# Designing a minibinder for a Winogradskyella DUF2147 protein

The target was a DUF2147 domain-containing protein from Winogradskyella.

Target sequence: MKHILWLILFCFISNLHSQSILGKWKTIDDETGEEKSIVNIYMKDGKYFGDIVELINPKQSNPLCDVCKGENKDKPVLGMTIIKDMELSDDVYESGTILNPSNGKVYKCQLKLEENNNLLQVRGYVAFFYKTQYWKRVN

Starting minibinder sequence: QEQSEKSQKEFLQQLAEVLKEMKKKLEERMKEGGDDDDVESAVIEELIEHIEEMIDALEDLFDFEF

Computed backbone of the complex, before any changes:
């Protein structure tokens, strides 16, 4: 009897591990379906951020963001923080931004973890218009 | 997923083209109206401005990719 209660408690503890957007994600080129980079999503001071931690088959050995403005101008794309200040509300991350280092544009961002937890919906807004992409979890 | 993403880009492009056609028609209406209705001209100018903002927003989204 005691061992059965211990097993039940262990199962509950195992089920309390919620999936989150934290960790590494492969970004996918919308037009070709090719994997372009790996972004690491992490939390800092109660908000979520994302850094490019790997470039997959880059055409240049150390590409810089010469199209970026401000602090990111002429900085290496590798290591750049492109997701900033995302806030979790219910099951949606919002109120933050995403930077595209290929064009230097910053979009209002929404992130949502899909039901299978291995697919991240990434949505960029300009005004009330939006475009959606999906990134795949690196396991 | 590839088909959905191509459809999304095509939809945004088609919407921008529709908005450009609407702007063109409003500009033609404003020229034909002349000074006959100052309130109509002001409303049409405000609509054109909002349509231009919508076109600009759609065009900024064409390059949203990673």

Every complex here was modelled, and every binding outcome is a prediction drawn from those models rather than a measurement.

## Helix 1 and the C-terminal tail

We begin with a mutant that changed E to K at position 5, L to I at 15, F to A at 64 and F to H at 66. The predicted effect was negative. Two aromatic rings left the binder's tail, but neither parent nor mutant could be placed reliably on the target, so contacts offered no explanation.

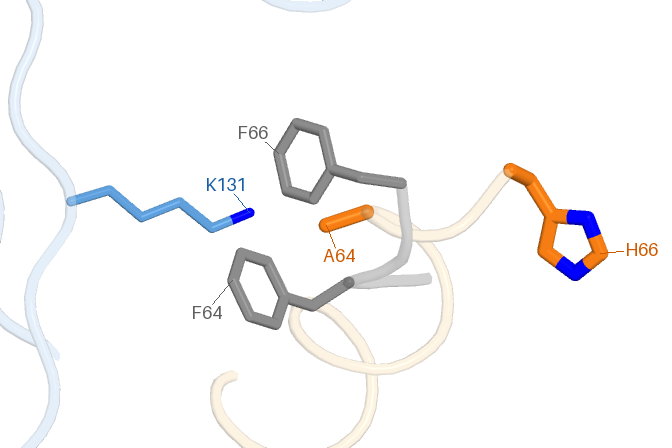
The binder's F66H and F64A are shown with target K131, with old side chains in gray, new ones in orange and target residues in blue. The close-ups each come from a single predicted structure, whose polar contacts are dashed; the description keeps to bonds found in a majority of the models.

Changing Q to L at position 1 and K to Q at 9 was predicted to be harmless. The binder's N terminus became more hydrophobic and helix 1 lost a positive charge, yet its position on the target stayed uncertain. The starting design remained the parent.

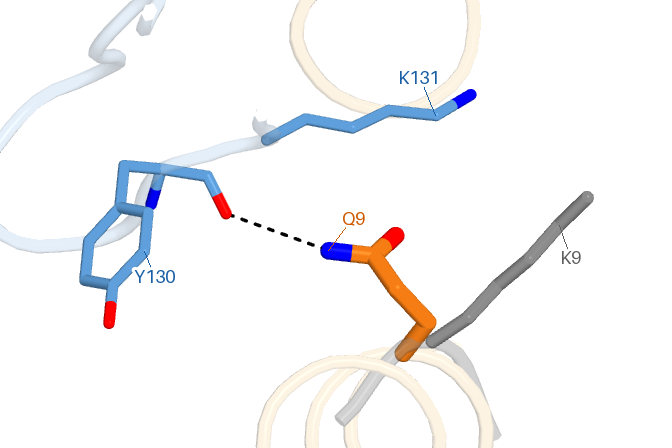
The binder's K9Q is shown with target Y130 and K131.

The next mutant combined E to L at position 5, Q to L at 8, L to K at 61 and E to A at 65. It was less likely to bind, by the model. Helix 1 gained hydrophobic side chains while helix 2 traded one for a charge, but without a dependable pose the cause could not be traced.

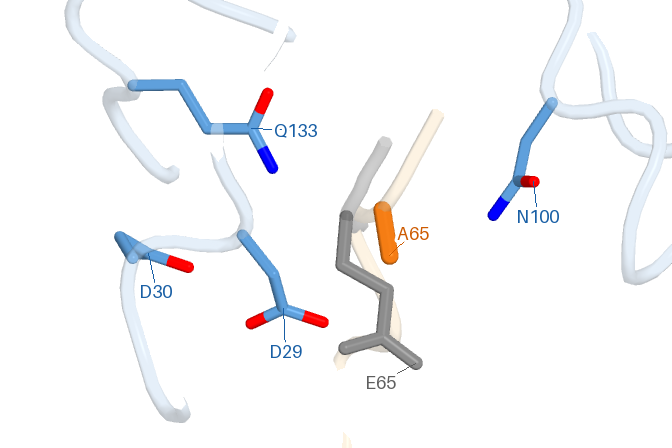
The binder's E65A is shown with target D29, D30, N100 and Q133.

Then came K to Q at position 9, L to K at 12, F to M at 62 and F to H at 64, a set predicted to be harmful. The last three reduced the binder's hydrophobic bulk, though there was still no settled interface against which to judge them.

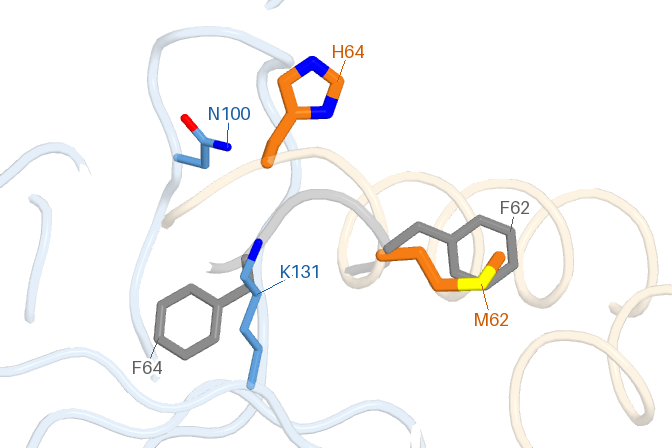
The binder's F64H and F62M are shown with target N100 and K131.

A single mutation, D to S at position 63, had a neutral predicted effect. Removing this charge from the end of helix 2 left the binder's placement unresolved, and the parent was kept.

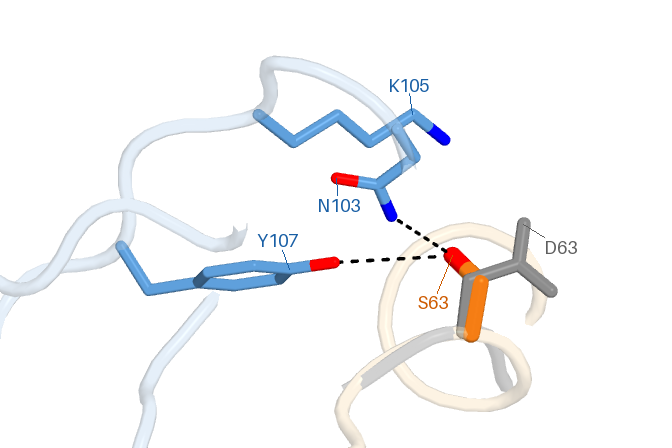
The binder's D63S is shown with target N103, K105 and Y107.

Another single mutation, F to I at position 66, was predicted to be helpful, and this mutant became the parent. The binder now had a well-defined pose. Its last residue, I66, nestled against the target's I98, N100, Q133 and W135, while its backbone formed hydrogen bonds to T27 and Q133. A compact, branched hydrocarbon probably fitted among these strands better than a broad ring, letting the backbone reach its partners. Here the credit belonged to one residue.

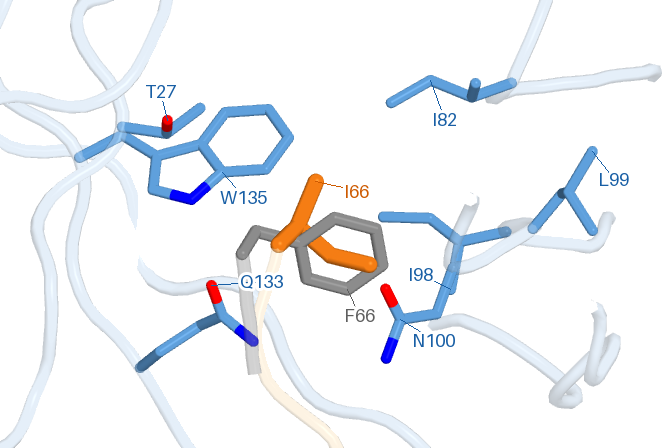
The binder's F66I is shown with target T27, I98, N100, Q133 and W135.

## Around the target's acidic loop

On that parent, a mutant changed Q to D at position 1, L to F at 12, L to R at 58 and E to V at 65. The predicted effect was strongly negative, and the pose dissolved. In the parent, Q1 had rested on target Y134, L12 had grazed Y130 and K131, and L58 had lain against F129. The binder's E65 had made a salt bridge with target K36 and hydrogen bonds to D30 and N100. Arginine may have suited the F129 surface poorly, and valine could not keep the salt bridge, but neither was tested alone.

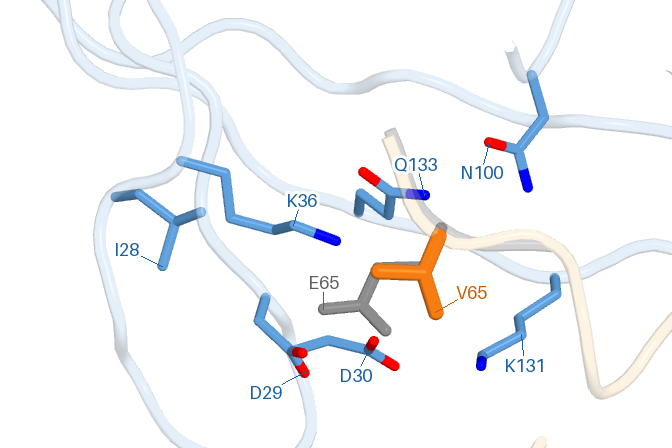
The binder's E65V is shown with target D29, D30, K36 and N100.

A related mutant carried Q to I at position 1, L to V at 12, M to L at 54 and E to R at 65. By the model, it was less likely to bind, and it too had no reliable pose. The binder's M54 had been another neighbour of target F129. Arginine at 65 might seem a good match for the target's D29 and D30, but it would also have brought a long, positive side chain near K36. The parent stayed.

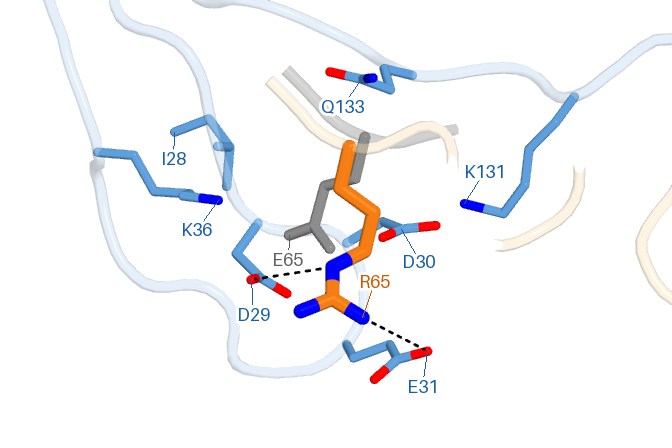
The binder's E65R is shown with target D29, D30, E31 and K36.

The pair S to F at position 4 and E to N at 65 was predicted to be helpful and was carried forward. The binder's S4 had made no lasting contact, whereas F4 leaned on target Y130. In the tail, E65 had sat close to the like charges of target D29 and D30. N65 gave up the K36 salt bridge, but formed hydrogen bonds to D29, Q133 and the backbone of D30, and its own backbone bonded to K36. A neutral amide plausibly relieved repulsion while remaining polar, although the new ring could share the credit.

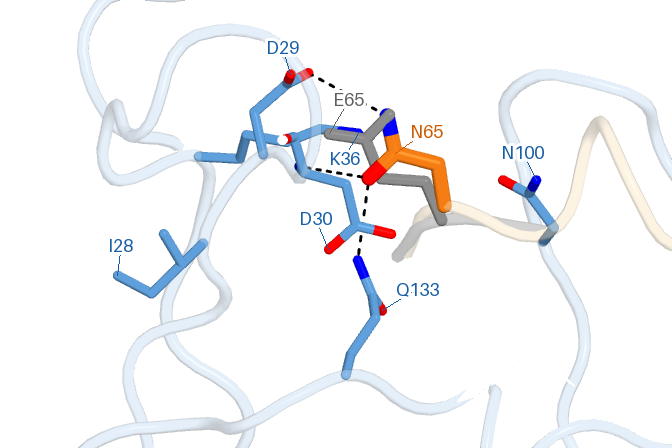
The binder's E65N is shown with target D29, D30, K36 and Q133.

## The end of helix 2 and the tail

Next came D to S at position 60 and F to Y at 62, which were predicted to be harmless. The binder's S60 lost the salt bridge to target K105 but kept its backbone hydrogen bond to Y107, and the binder's D56 took over the pairing with K105. Y62 made the same backbone bond to target K131 as F62 had. Backbone bonds can survive a change of side chain, which may explain the tolerance. The parent was unchanged.

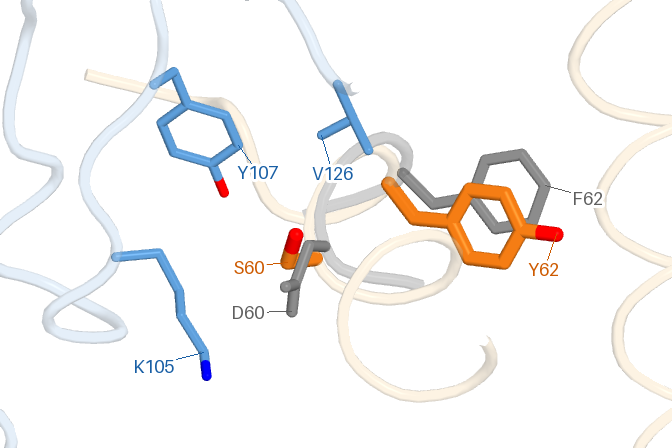
The binder's D60S and F62Y are shown with target K105, Y107 and V126.

The following mutant changed A to E at position 57, D to E at 60, F to Y at 62 and I to A at 66. It was much less likely to bind, by the model, and could no longer be placed with confidence. The binder's A57 had brushed target V126, an awkward neighbour for a larger, charged group. Alanine at 66 was probably too short to fill the space by target I98 and W135. Y62 had just been tolerated and E60 kept its charge, so positions 57 and 66 were the likelier culprits.

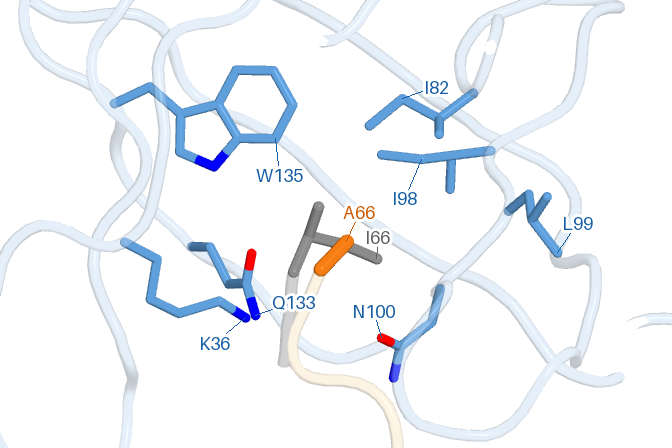
The binder's I66A is shown with target I98, N100, Q133 and W135.

For F to G at position 64, the predicted effect was neutral. The binder's F64 had been surrounded by target I98, Y107, R123, G124, K131 and Q133, whereas G64 only skimmed K36 and S102. The pose shifted, bringing the binder's F11 onto target F129 and its M54 onto V126. Those contacts may have compensated, but they did not fully explain why so well-connected a ring was dispensable. The parent, with F64, was retained.

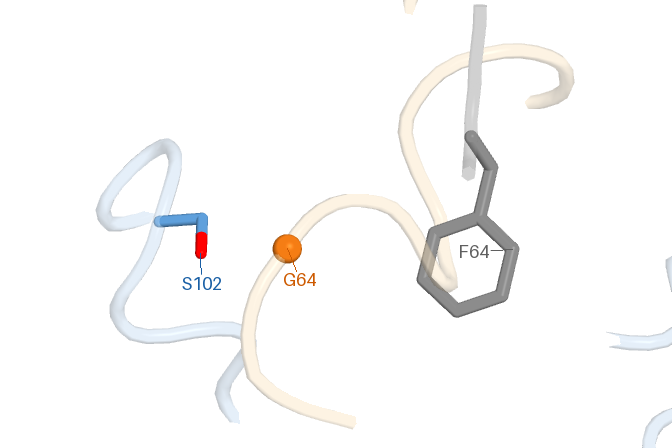
The binder's F64G is shown with target S102, with the parent superposed on the mutant's pose.

## Helix 1 along the target's last strand

We turn to E to L at position 2, Q to E at 8, L to K at 15 and D to A at 60. Their predicted effect was positive, and the mutant became the parent. The binder's Q8 had met target F129 and the backbone of Y130. E8 instead lay against K131 and T132, hydrogen bonding to both the side chain and backbone of T132. The binder's F4 also moved from target Y130 to T132, as though helix 1 had slid along the strand.

Where E2 had found no steady partner, the binder's L2 touched target D30 and G33, while K15 only grazed F129. A60 lost the salt bridge to target K105 but kept the backbone bond to Y107. The better seating of helix 1 probably mattered, though no mutation was isolated.

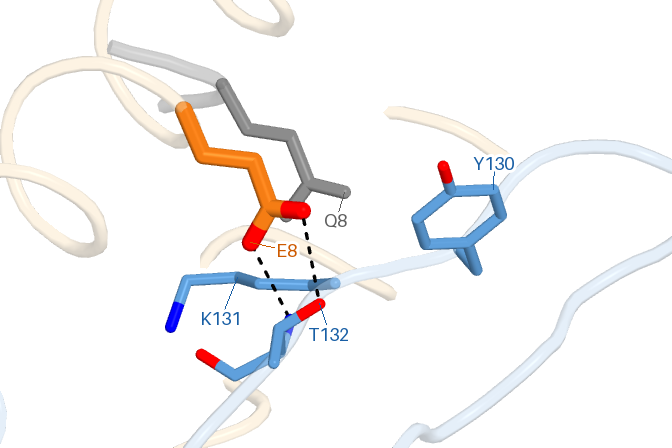
The binder's Q8E is shown with target Y130, K131 and T132.

Changing F to M at position 4 and L to N at 12 was predicted to be harmful, so the parent stood. The binder's F4 had covered target T132 and Y134, but M4 hardly reached Y134. N12 exchanged leucine's packing on target K131 for a hydrogen bond to the backbone of Y130, and the binder's L2 came away from D30 and G33. Broad nonpolar contact seemed worth more here than the added bond.

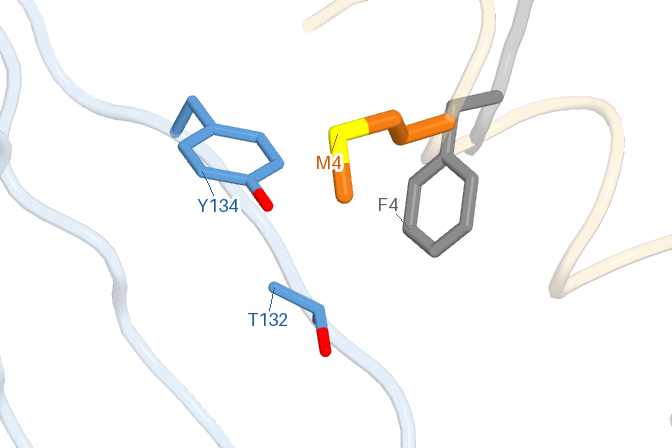
The binder's F4M is shown with target T132 and Y134.

## Where both ends of the binder meet the target

Another mutant brought K to R at position 6, Q to K at 13, F to I at 62 and D to G at 63. It was more likely to bind, by the model, and replaced the parent. The binder's R6 kept a hydrogen bond to the backbone of target E31, position 13 stayed without a steady contact, and position 62 still only brushed K131. G63 retained a backbone bond to target N100 and added one to N103, perhaps because glycine allows unusual backbone angles at the end of a helix. The binder's K9 also gained a salt bridge with target D30. Any of these mutations could have contributed.

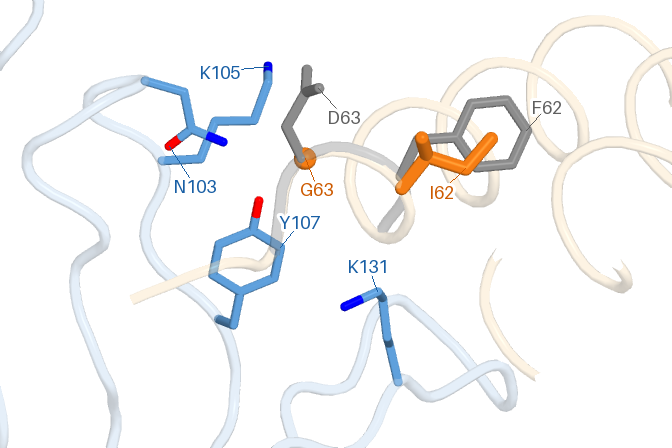
The binder's D63G and F62I are shown with target N103, K105, Y107 and K131.

The combination of E to V at position 5, E to W at 8, N to V at 65 and I to Q at 66 was predicted to be very harmful, leaving no trustworthy pose. The binder's E5 had bonded to the backbone of target Y134, E8 to T132, and N65 to D29 and Q133, while I66 had sat against I98 and W135. Polar partners became hydrophobic and a hydrophobic anchor became polar, which probably mismatched both patches.

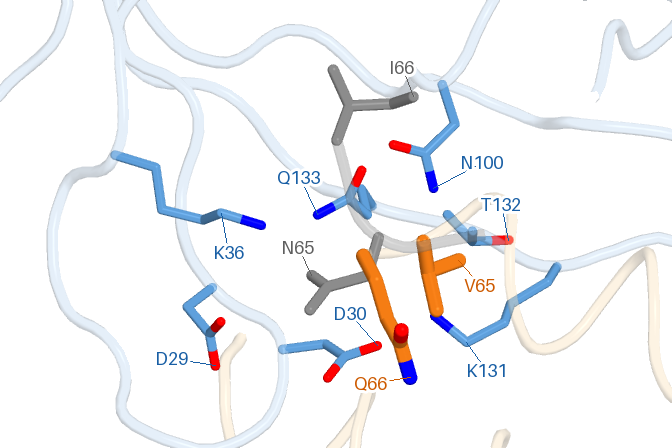
The binder's I66Q and N65V are shown with target D29, D30, N100 and Q133, with the mutant superposed on the parent's pose.

Taken alone, E to W at position 8 and I to Q at 66 had a strongly negative predicted effect. A pose survived, but the binder's W8 lay on target Y130 and K131 without the bonds to T132, and F4 lost T132 and Y134. Q66 left the site by target I98 and W135 and made only glancing contact with K36 and N100. This pair was thus enough for a large predicted loss, although their shares could not be separated. The parent was kept.

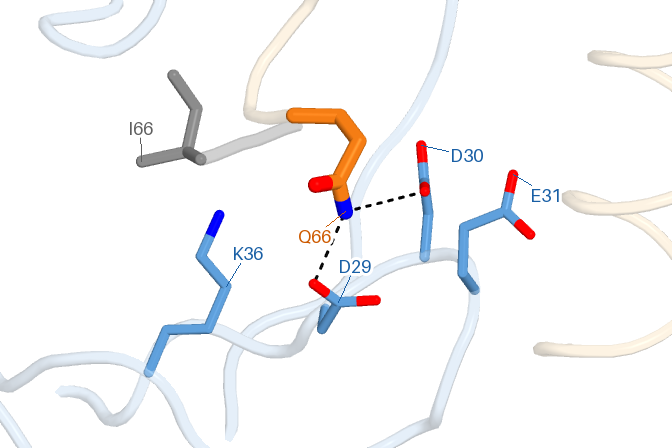
The binder's I66Q is shown with target D29, D30, E31 and K36.

## What this target wants

The best design was the mutant that introduced R6, K13, I62 and G63, on top of I66, then F4 and N65, then L2, E8, K15 and A60. It had a confident modelled interface and was predicted to be far more likely to bind than the start.

Final minibinder sequence: QLQFERSEKEFLKQKAEVLKEMKKKLEERMKEGGDDDDVESAVIEELIEHIEEMIDALEALIGFNI

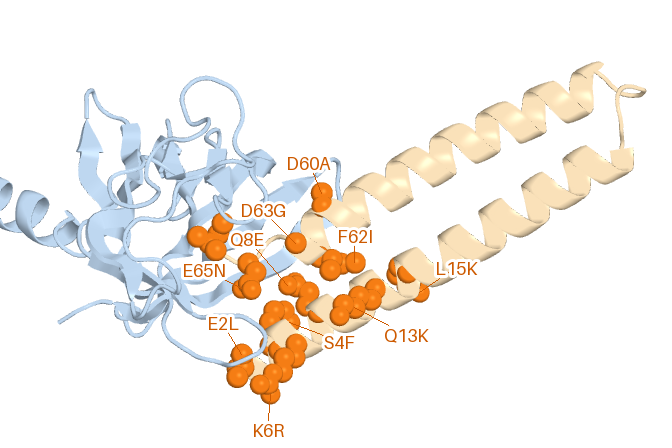
The whole final complex is shown with the target in pale blue, the binder in pale orange and side chains that differ from the start as orange spheres.

Most clearly, the predictions favored isoleucine at binder position 66, against target I98 and W135, with its backbone bonded to T27 and Q133. The remaining preferences came largely from grouped mutations and were less certain. They favored a neutral, polar residue at 65 beside the target's acidic loop, and glycine at 63 near N100 and N103.

On helix 1, the models favored an aromatic ring at 4 over target T132 and Y134, glutamates at 5 and 8 bonding to that strand, lysine at 9 by D30 and E31, and leucine at 12 on K131. On helix 2, the best design kept a small A57 and nonpolar L58 and L61 around target V126 and F129. Positions 60 and 62 tolerated change, and even the extensive packing of F64 proved replaceable.

The predictions argued against phenylalanine at 66, and more tentatively against a tiny or polar residue there, valine or a charge at 65, a bulky ring at 8, and charges on the face of helix 2 that met the target's hydrophobic patch.